User: An isoleucine on one helix of the target sits ringed by an antibody's heavy-chain loops. The target is a DUF982 domain-containing protein from Mesorhizobium: MFDENERLAIQEAHWLIDGFGVEAPLYAAMRAEKAIEQKDFARCARWKRILEILDESPAAKSAGSKY

The starting antibody Fv is: VH: EVQLVQSGAEVKKPGESLKISCKGSGYTFTESYIGWVRQMPGKGLEWMGMIFLVFSLSYYSEKFKVQVTISADKSISTAYLQWSSLKASDTAMYYCARREFRSSGAFDYWGQGTLVTVSS VL: DIVMTQTPLSLSVTPGQPASISCRSSQSLLYPDGYGRLHWYLQKPGQSPQLLIYEVSFRASGVPDRFSGSGSGTDFTLKISRVEAEDVGVYYCMQSRLAPTTFGQGTKVEIK

The predicted pose of the binder on its target:
């Protein structure tokens, strides 16, 4: 059974890779930092998951794991 | 005033474990990163990795990824650098440093360093 | 990895004279937001590194205005308009654009 939130996080991670390549983790981190400062806890959880996906994904290996 | 205070110097033998600490004060500890930087005797600075403290997500230089563990205890505003089995080549000065959010990645405050000596 | 190359590696300066340190990166450090991901640190003898310049040209708090940074893309310069005795130490550039974060080799500045 797949979680809709997980599917959306995977999709967003792939969009970041498509748009920013190897810099995708840096941009994801910047978004997470902003959400934390704004105390937007729903977005914090999403960006944390996106950061985990970028670090774990074989498709993101050349782009995501270096930050 | 921002301070990073590291644990004291260590003299160890090869094969022993070690966990050194970096305690932050004077700011919101969890809204930052703590990075670890190695300086071997007479050498330059090497980034080992860092921890995104809110999420407890640790990132490593590939060189150090299997050699050390970076962690934190947020309840006491403390980050850690840990070895399960030290080698003589681990003899070095180890610094912790803060990276604040939106800082473009600069390390603006540094700990005093922890000298680790590993000898037979 | 982005390789950071400093020149010279060693510099001996008469007090009151200018000094200049070059840092070159193997890839552009310019980010789409327009900010350079290049920073300068000074490590005085027996001390921790301290931040001097961040984002190419901005002085950190408490840093005297005799320190200035410039450059773009892959070529960066730190200048000290008049070297004082307290400026002795090793200067490092550092890039923060891509992991792993990397430092230059260091430039040792001495007073002669």

How do the two meet?

Reply: That isoleucine, Ile36, belongs to a nonpolar patch with Ala32 and Leu51, bordered by acidic Glu33 and Glu37. Every structure here is predicted, and each verdict on binding comes from a computed assessment of the interface, not a measurement. Numbering runs sequentially along each chain; antibody residues are marked heavy or light, and the rest are the target's.

User: What happens with heavy F52M and F55W together?

Reply: Both phenylalanines rest on target Ala32, Ile36 and Leu51, and heavy Phe55 also reaches Cys44 and Lys48. The mutant ranks worse than the start. No reliable pose emerges; a flexible methionine and a larger ring may fit the patch poorly, but their effects cannot be separated.

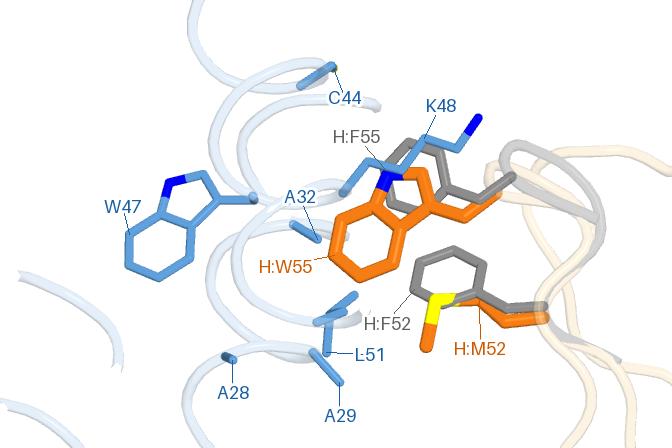
Heavy F52M and F55W are overlaid on the earlier pose near Ala32, Cys44 and Leu51, with old side chains gray, new ones orange and target residues blue. Throughout, dashed lines are the polar contacts of just the one model drawn; some don't hold up in repeat predictions, and the text doesn't count them.

User: And heavy L57K with light R97K?

Reply: Heavy Leu57 lies against target Leu51 and Glu52, while light Arg97 forms a salt bridge with Glu23. This pair is predicted to be damaging. Its placement is uncertain, though a charge beside nonpolar Leu51 could contribute.

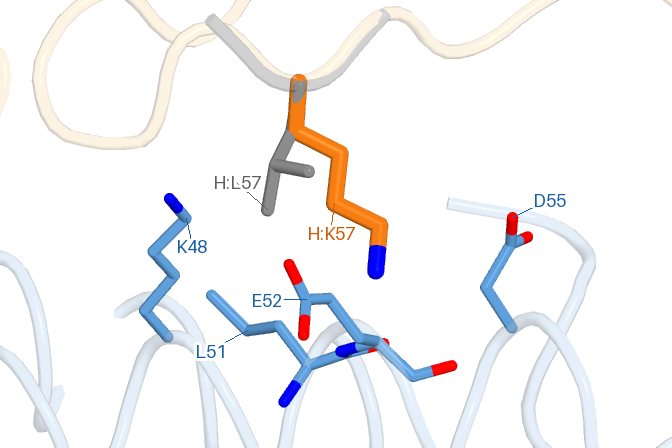
Heavy L57K is overlaid on the earlier pose near target Lys48, Leu51 and Glu52.

User: What about heavy R102I?

Reply: Heavy Arg102, in CDR-H3, touches target Glu37 and pairs with its charge. The mutant is predicted to bind worse. It has no dependable pose, but a branched, greasy side chain plausibly suits this acidic edge badly.

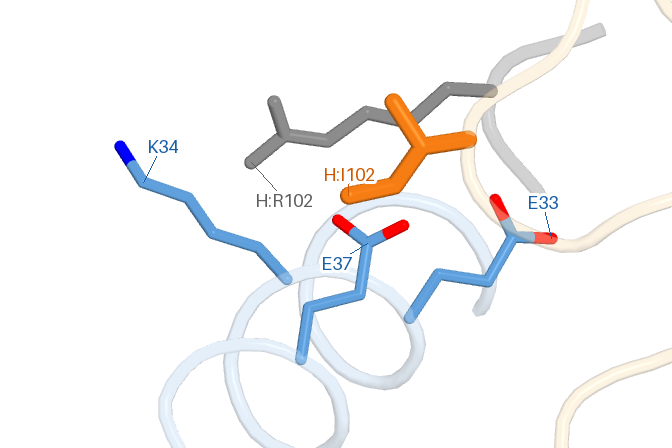
Heavy R102I appears on the earlier pose beside target Glu33, Lys34 and Glu37.

User: How does heavy F55Y fare with light A99Y?

Reply: Heavy Phe55 sits in the nonpolar patch, and light Ala99 meets target Lys66 and Tyr67. Together the replacements rank worse. The new contacts are unresolved; burying a hydroxyl or crowding the alanine's space might be responsible.

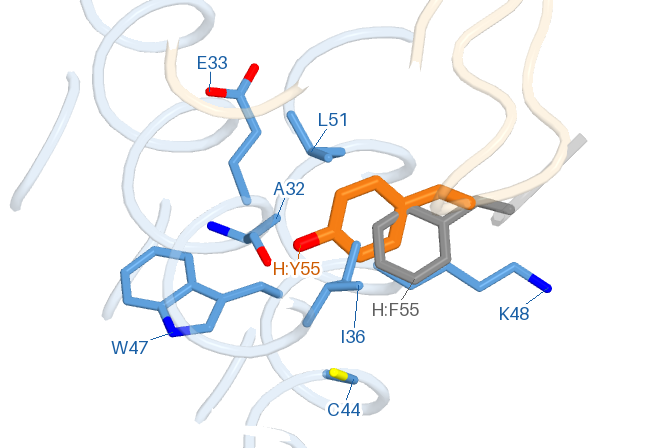
Heavy F55Y is laid onto the earlier pose among target Ile36, Cys44 and Leu51.

User: Suppose the replacement is heavy F101Y.

Reply: Heavy Phe101 spans target Glu33, Ile36 and Glu37. Tyrosine is predicted to be damaging here. With no trustworthy pose, a poorly accommodated hydroxyl is only a guess.

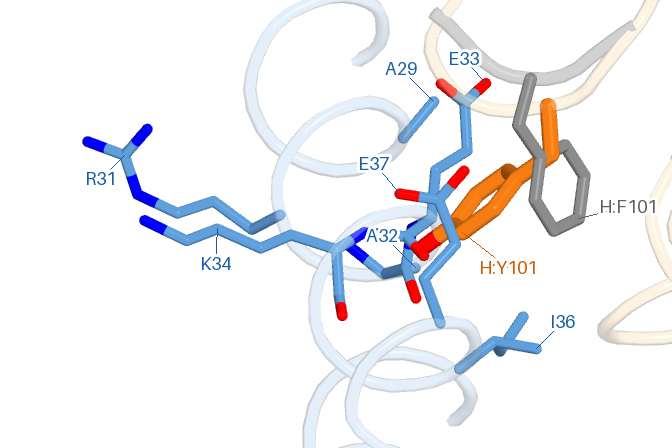
Heavy F101Y is set on the earlier pose by target Glu33, Ile36 and Glu37.

User: What of heavy F55H plus F101L?

Reply: Both original rings contact target Ile36, from CDR-H2 and CDR-H3 respectively. The mutant ranks worse, so the start remains the current lead. The complex is not modelled reliably, but both replacements reduce nonpolar surface, which may loosen the packing.

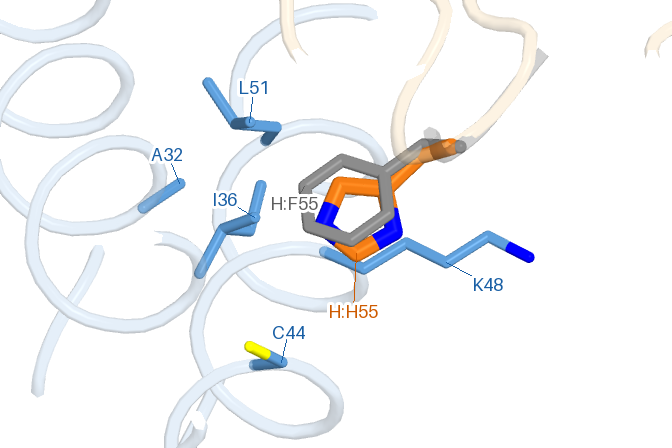
Heavy F55H is superimposed on the earlier pose near target Ala32, Ile36 and Leu51.

User: And heavy R102G with light R97S?

Reply: These arginines form salt bridges with target Glu37 and Glu23, respectively. The pair is predicted to be advantageous, and both replacements pass into the current lead. Heavy Gly102 hydrogen-bonds through its backbone to Glu33, while light Ser97 only grazes Leu26. Elsewhere, light Tyr31 leaves Tyr27, and heavy Lys65 nears the like-charged Lys61. Glycine may let the loop settle closer to the helix, outweighing the lost bridges, though neither replacement can take the credit alone.

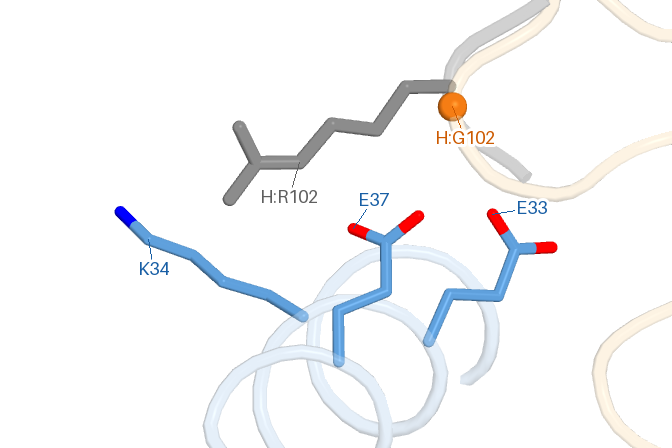
Heavy R102G is shown beside target Glu33, Lys34 and Glu37.

User: How does heavy F101Y do on this new background?

Reply: Heavy Phe101 still lies across target Glu33, Ile36 and Glu37. The mutant is predicted to bind worse than the current lead. Tyrosine touches the same residues, so the contacts do not explain the drop.

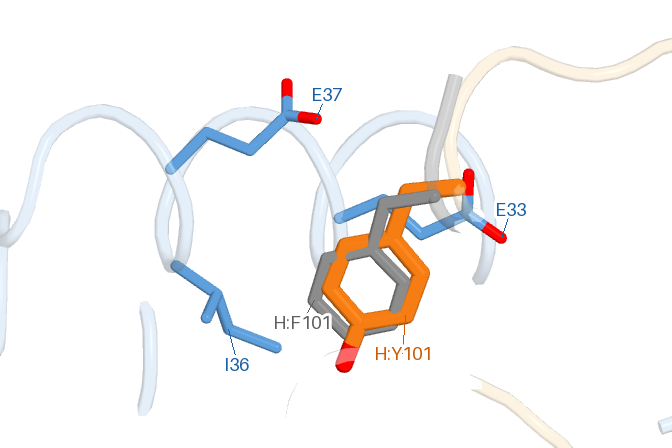
Heavy F101Y is drawn with target Glu33, Ile36 and Glu37.

User: What does heavy R99T do?

Reply: Heavy Arg99, salt-bridged to target Glu33 at the start, only brushes it in the current lead. Threonine ranks far worse. No credible pose results, and so slight a contact hardly explains that; arginine may support the loop or offset the nearby negative charge.

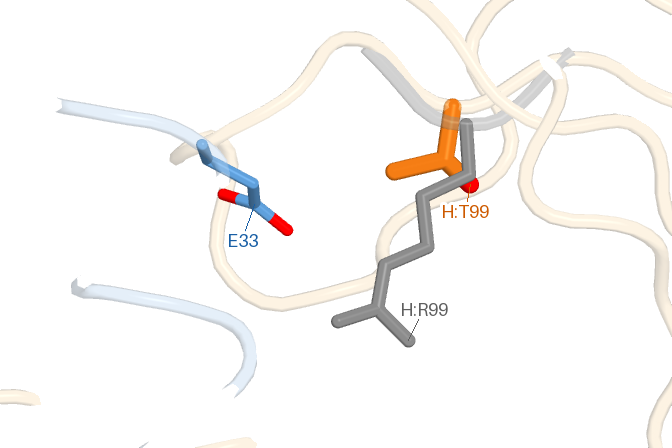
Heavy R99T is placed on the earlier pose near target Glu33.

User: And heavy Y59R combined with F101Y?

Reply: Heavy Tyr59 leans on target Asp55, and heavy Phe101 on Ile36 and its neighbouring glutamates. The combination is predicted to be severely damaging. Its geometry is uncertain, but heavy F101Y alone costs less, suggesting that the arginine adds harm despite the acidic partner nearby.

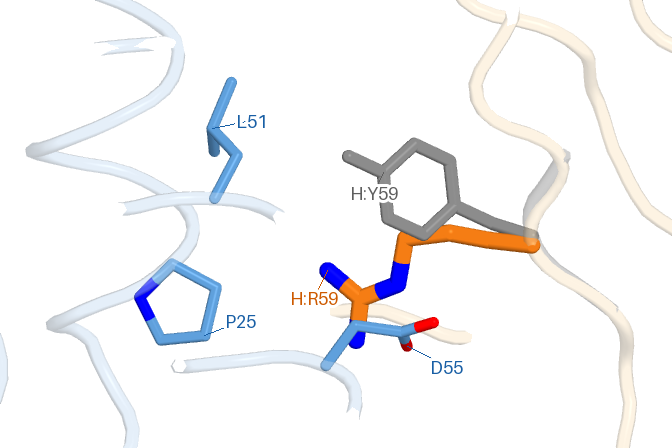
Heavy Y59R is overlaid on the earlier pose near target Pro25, Leu51 and Asp55.

User: What about heavy Y33K?

Reply: Heavy Tyr33, in CDR-H1, presses against target Glu33 and hydrogen-bonds to it. With lysine, the antibody is predicted to bind far worse. There is no reliable pose; an opposite charge probably cannot replace a rigid ring holding its hydroxyl in position.

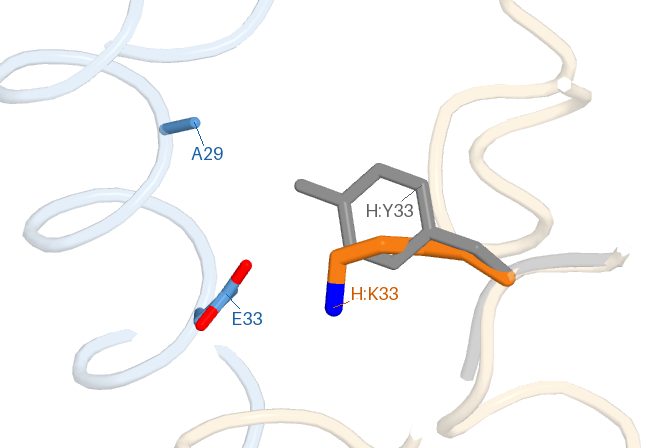
Heavy Y33K appears on the earlier pose beside target Ala29 and Glu33.

User: How about heavy L57R?

Reply: In the current lead, heavy Leu57 nestles against target Lys48, Leu51 and Glu52. This mutant ranks far worse. Its contacts cannot be assigned, but as with the earlier lysine, a long cation may sit badly beside Leu51 and positive Lys48.

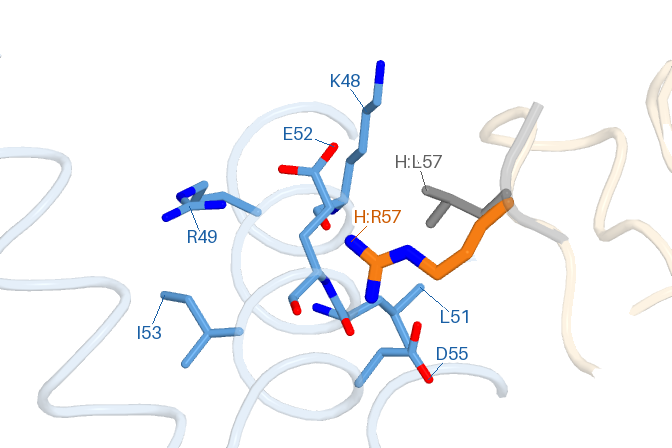
Heavy L57R is laid onto the earlier pose by target Lys48, Leu51 and Glu52.

User: And heavy F101L by itself?

Reply: The ring of heavy Phe101 covers target Glu33, Ile36 and Glu37. Leucine is predicted to be strongly damaging, and leaves the pose in doubt. Since tyrosine also loses ground, this position seems to need a flat ring without a polar tip.

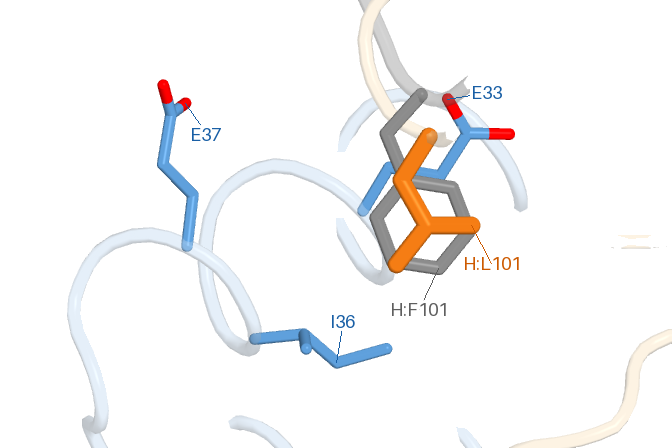
Heavy F101L is shown with target Glu33, Ile36 and Glu37.

User: What happens with heavy V54W?

Reply: Heavy Val54, in CDR-H2, touches only target Ile36. The mutant is predicted to bind far better and becomes the current lead. Tryptophan keeps Ile36 and reaches Phe41 in a target loop, probably extending the nonpolar interface beyond valine's reach. The pose also shifts: light Tyr31 meets Glu23, light Asp33 meets Tyr27 and light Leu98 meets Pro25, while heavy Glu31 loses a salt bridge to Lys39. Some of the gain may therefore arise through the light chain.

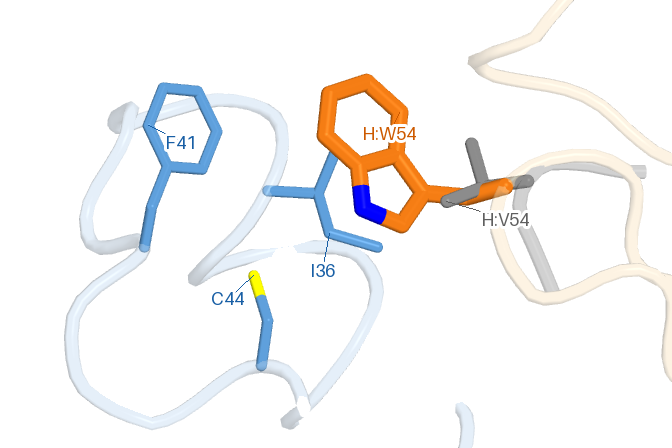
Heavy V54W is drawn beside target Ile36, Phe41 and Cys44.

User: What of heavy F52L with G102A?

Reply: Heavy Phe52 now contacts target Ala29, Ala32, Glu33, Ile36 and Leu51, and the heavy Gly102 backbone bonds to Glu33. The pair ranks far worse. Alanine keeps that bond, but leucine scarcely reaches Leu51. Heavy Trp54 trades Phe41 for Lys39, and light Tyr31 and light Asp33 lose Glu23 and Tyr27. New salt bridges, from heavy Glu31 to Lys39 and heavy Arg99 to Glu33, apparently fail to repay the lost packing.

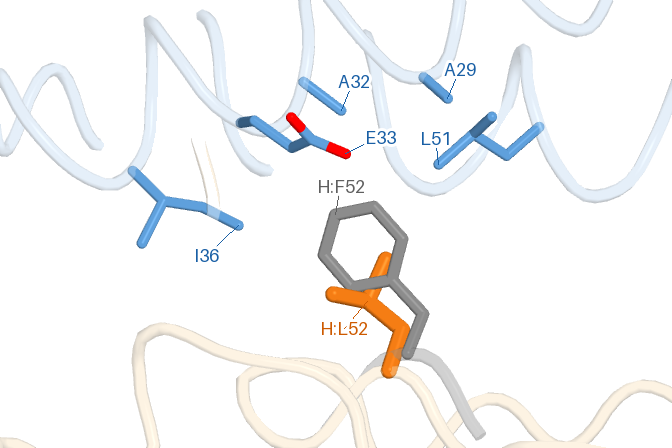
Heavy F52L is shown among target Ala29, Ala32, Glu33, Ile36 and Leu51.

User: And heavy F52L alone?

Reply: It removes the same ring from the patch around target Ala32 and Ile36. The replacement is predicted to be tolerated, ranking about level, and the current lead stays unchanged. Leucine again just skims Leu51, and heavy Leu57 loses Glu52. Heavy Glu31 and heavy Trp54 both gain Lys39, perhaps compensating, and the Phe41 contact survives. This implicates heavy G102A in the previous drop, either alone or in combination with the leucine.

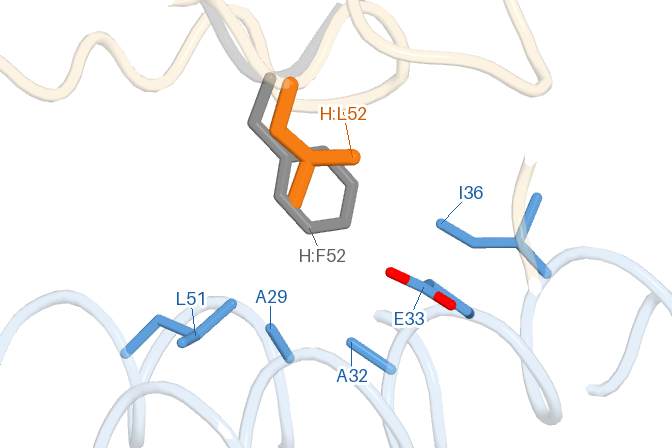
Heavy F52L is drawn near target Ala32, Ile36 and Leu51.

User: Which design ranks best overall?

Reply: The one carrying heavy V54W, heavy R102G and light R97S, which ranks far better than the start and has a confidently predicted interface: VH: EVQLVQSGAEVKKPGESLKISCKGSGYTFTESYIGWVRQMPGKGLEWMGMIFLWFSLSYYSEKFKVQVTISADKSISTAYLQWSSLKASDTAMYYCARREFGSSGAFDYWGQGTLVTVSS VL: DIVMTQTPLSLSVTPGQPASISCRSSQSLLYPDGYGRLHWYLQKPGQSPQLLIYEVSFRASGVPDRFSGSGSGTDFTLKISRVEAEDVGVYYCMQSSLAPTTFGQGTKVEIK

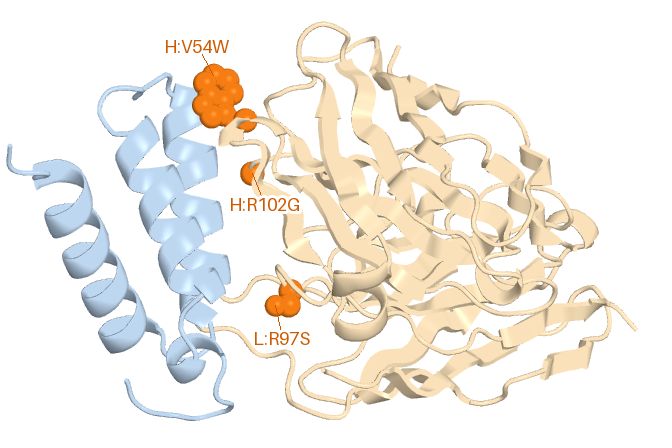
The whole final complex shows the target in pale blue, the binder in pale orange and side chains that differ from the start as orange spheres.

User: What does this target want from a binder?

Reply: The predictions favor broad nonpolar cover around target Ile36: tryptophan at heavy 54 reaching Phe41, phenylalanine at heavy 101, and leucine at heavy 57 against Leu51. Heavy Phe55 looks worth keeping, although it is only ever replaced alongside another residue, while heavy 52 accepts phenylalanine or leucine.

Around target Glu33, they favor hydrogen bonds from heavy Tyr33 and the backbone of heavy Gly102, with heavy Arg99 retained. The light chain, carrying serine at 97, covers the stretch from Glu23 to Met30, where light Asp33 bonds to Tyr27 and light Leu98 supplies nonpolar packing.

They disfavor tyrosine or leucine at heavy 101, isoleucine and possibly even alanine at heavy 102, and positive charges at heavy 33, 57 and probably 59. Although the site is rich in acidic residues, close fit is predicted to serve better than added opposite charge.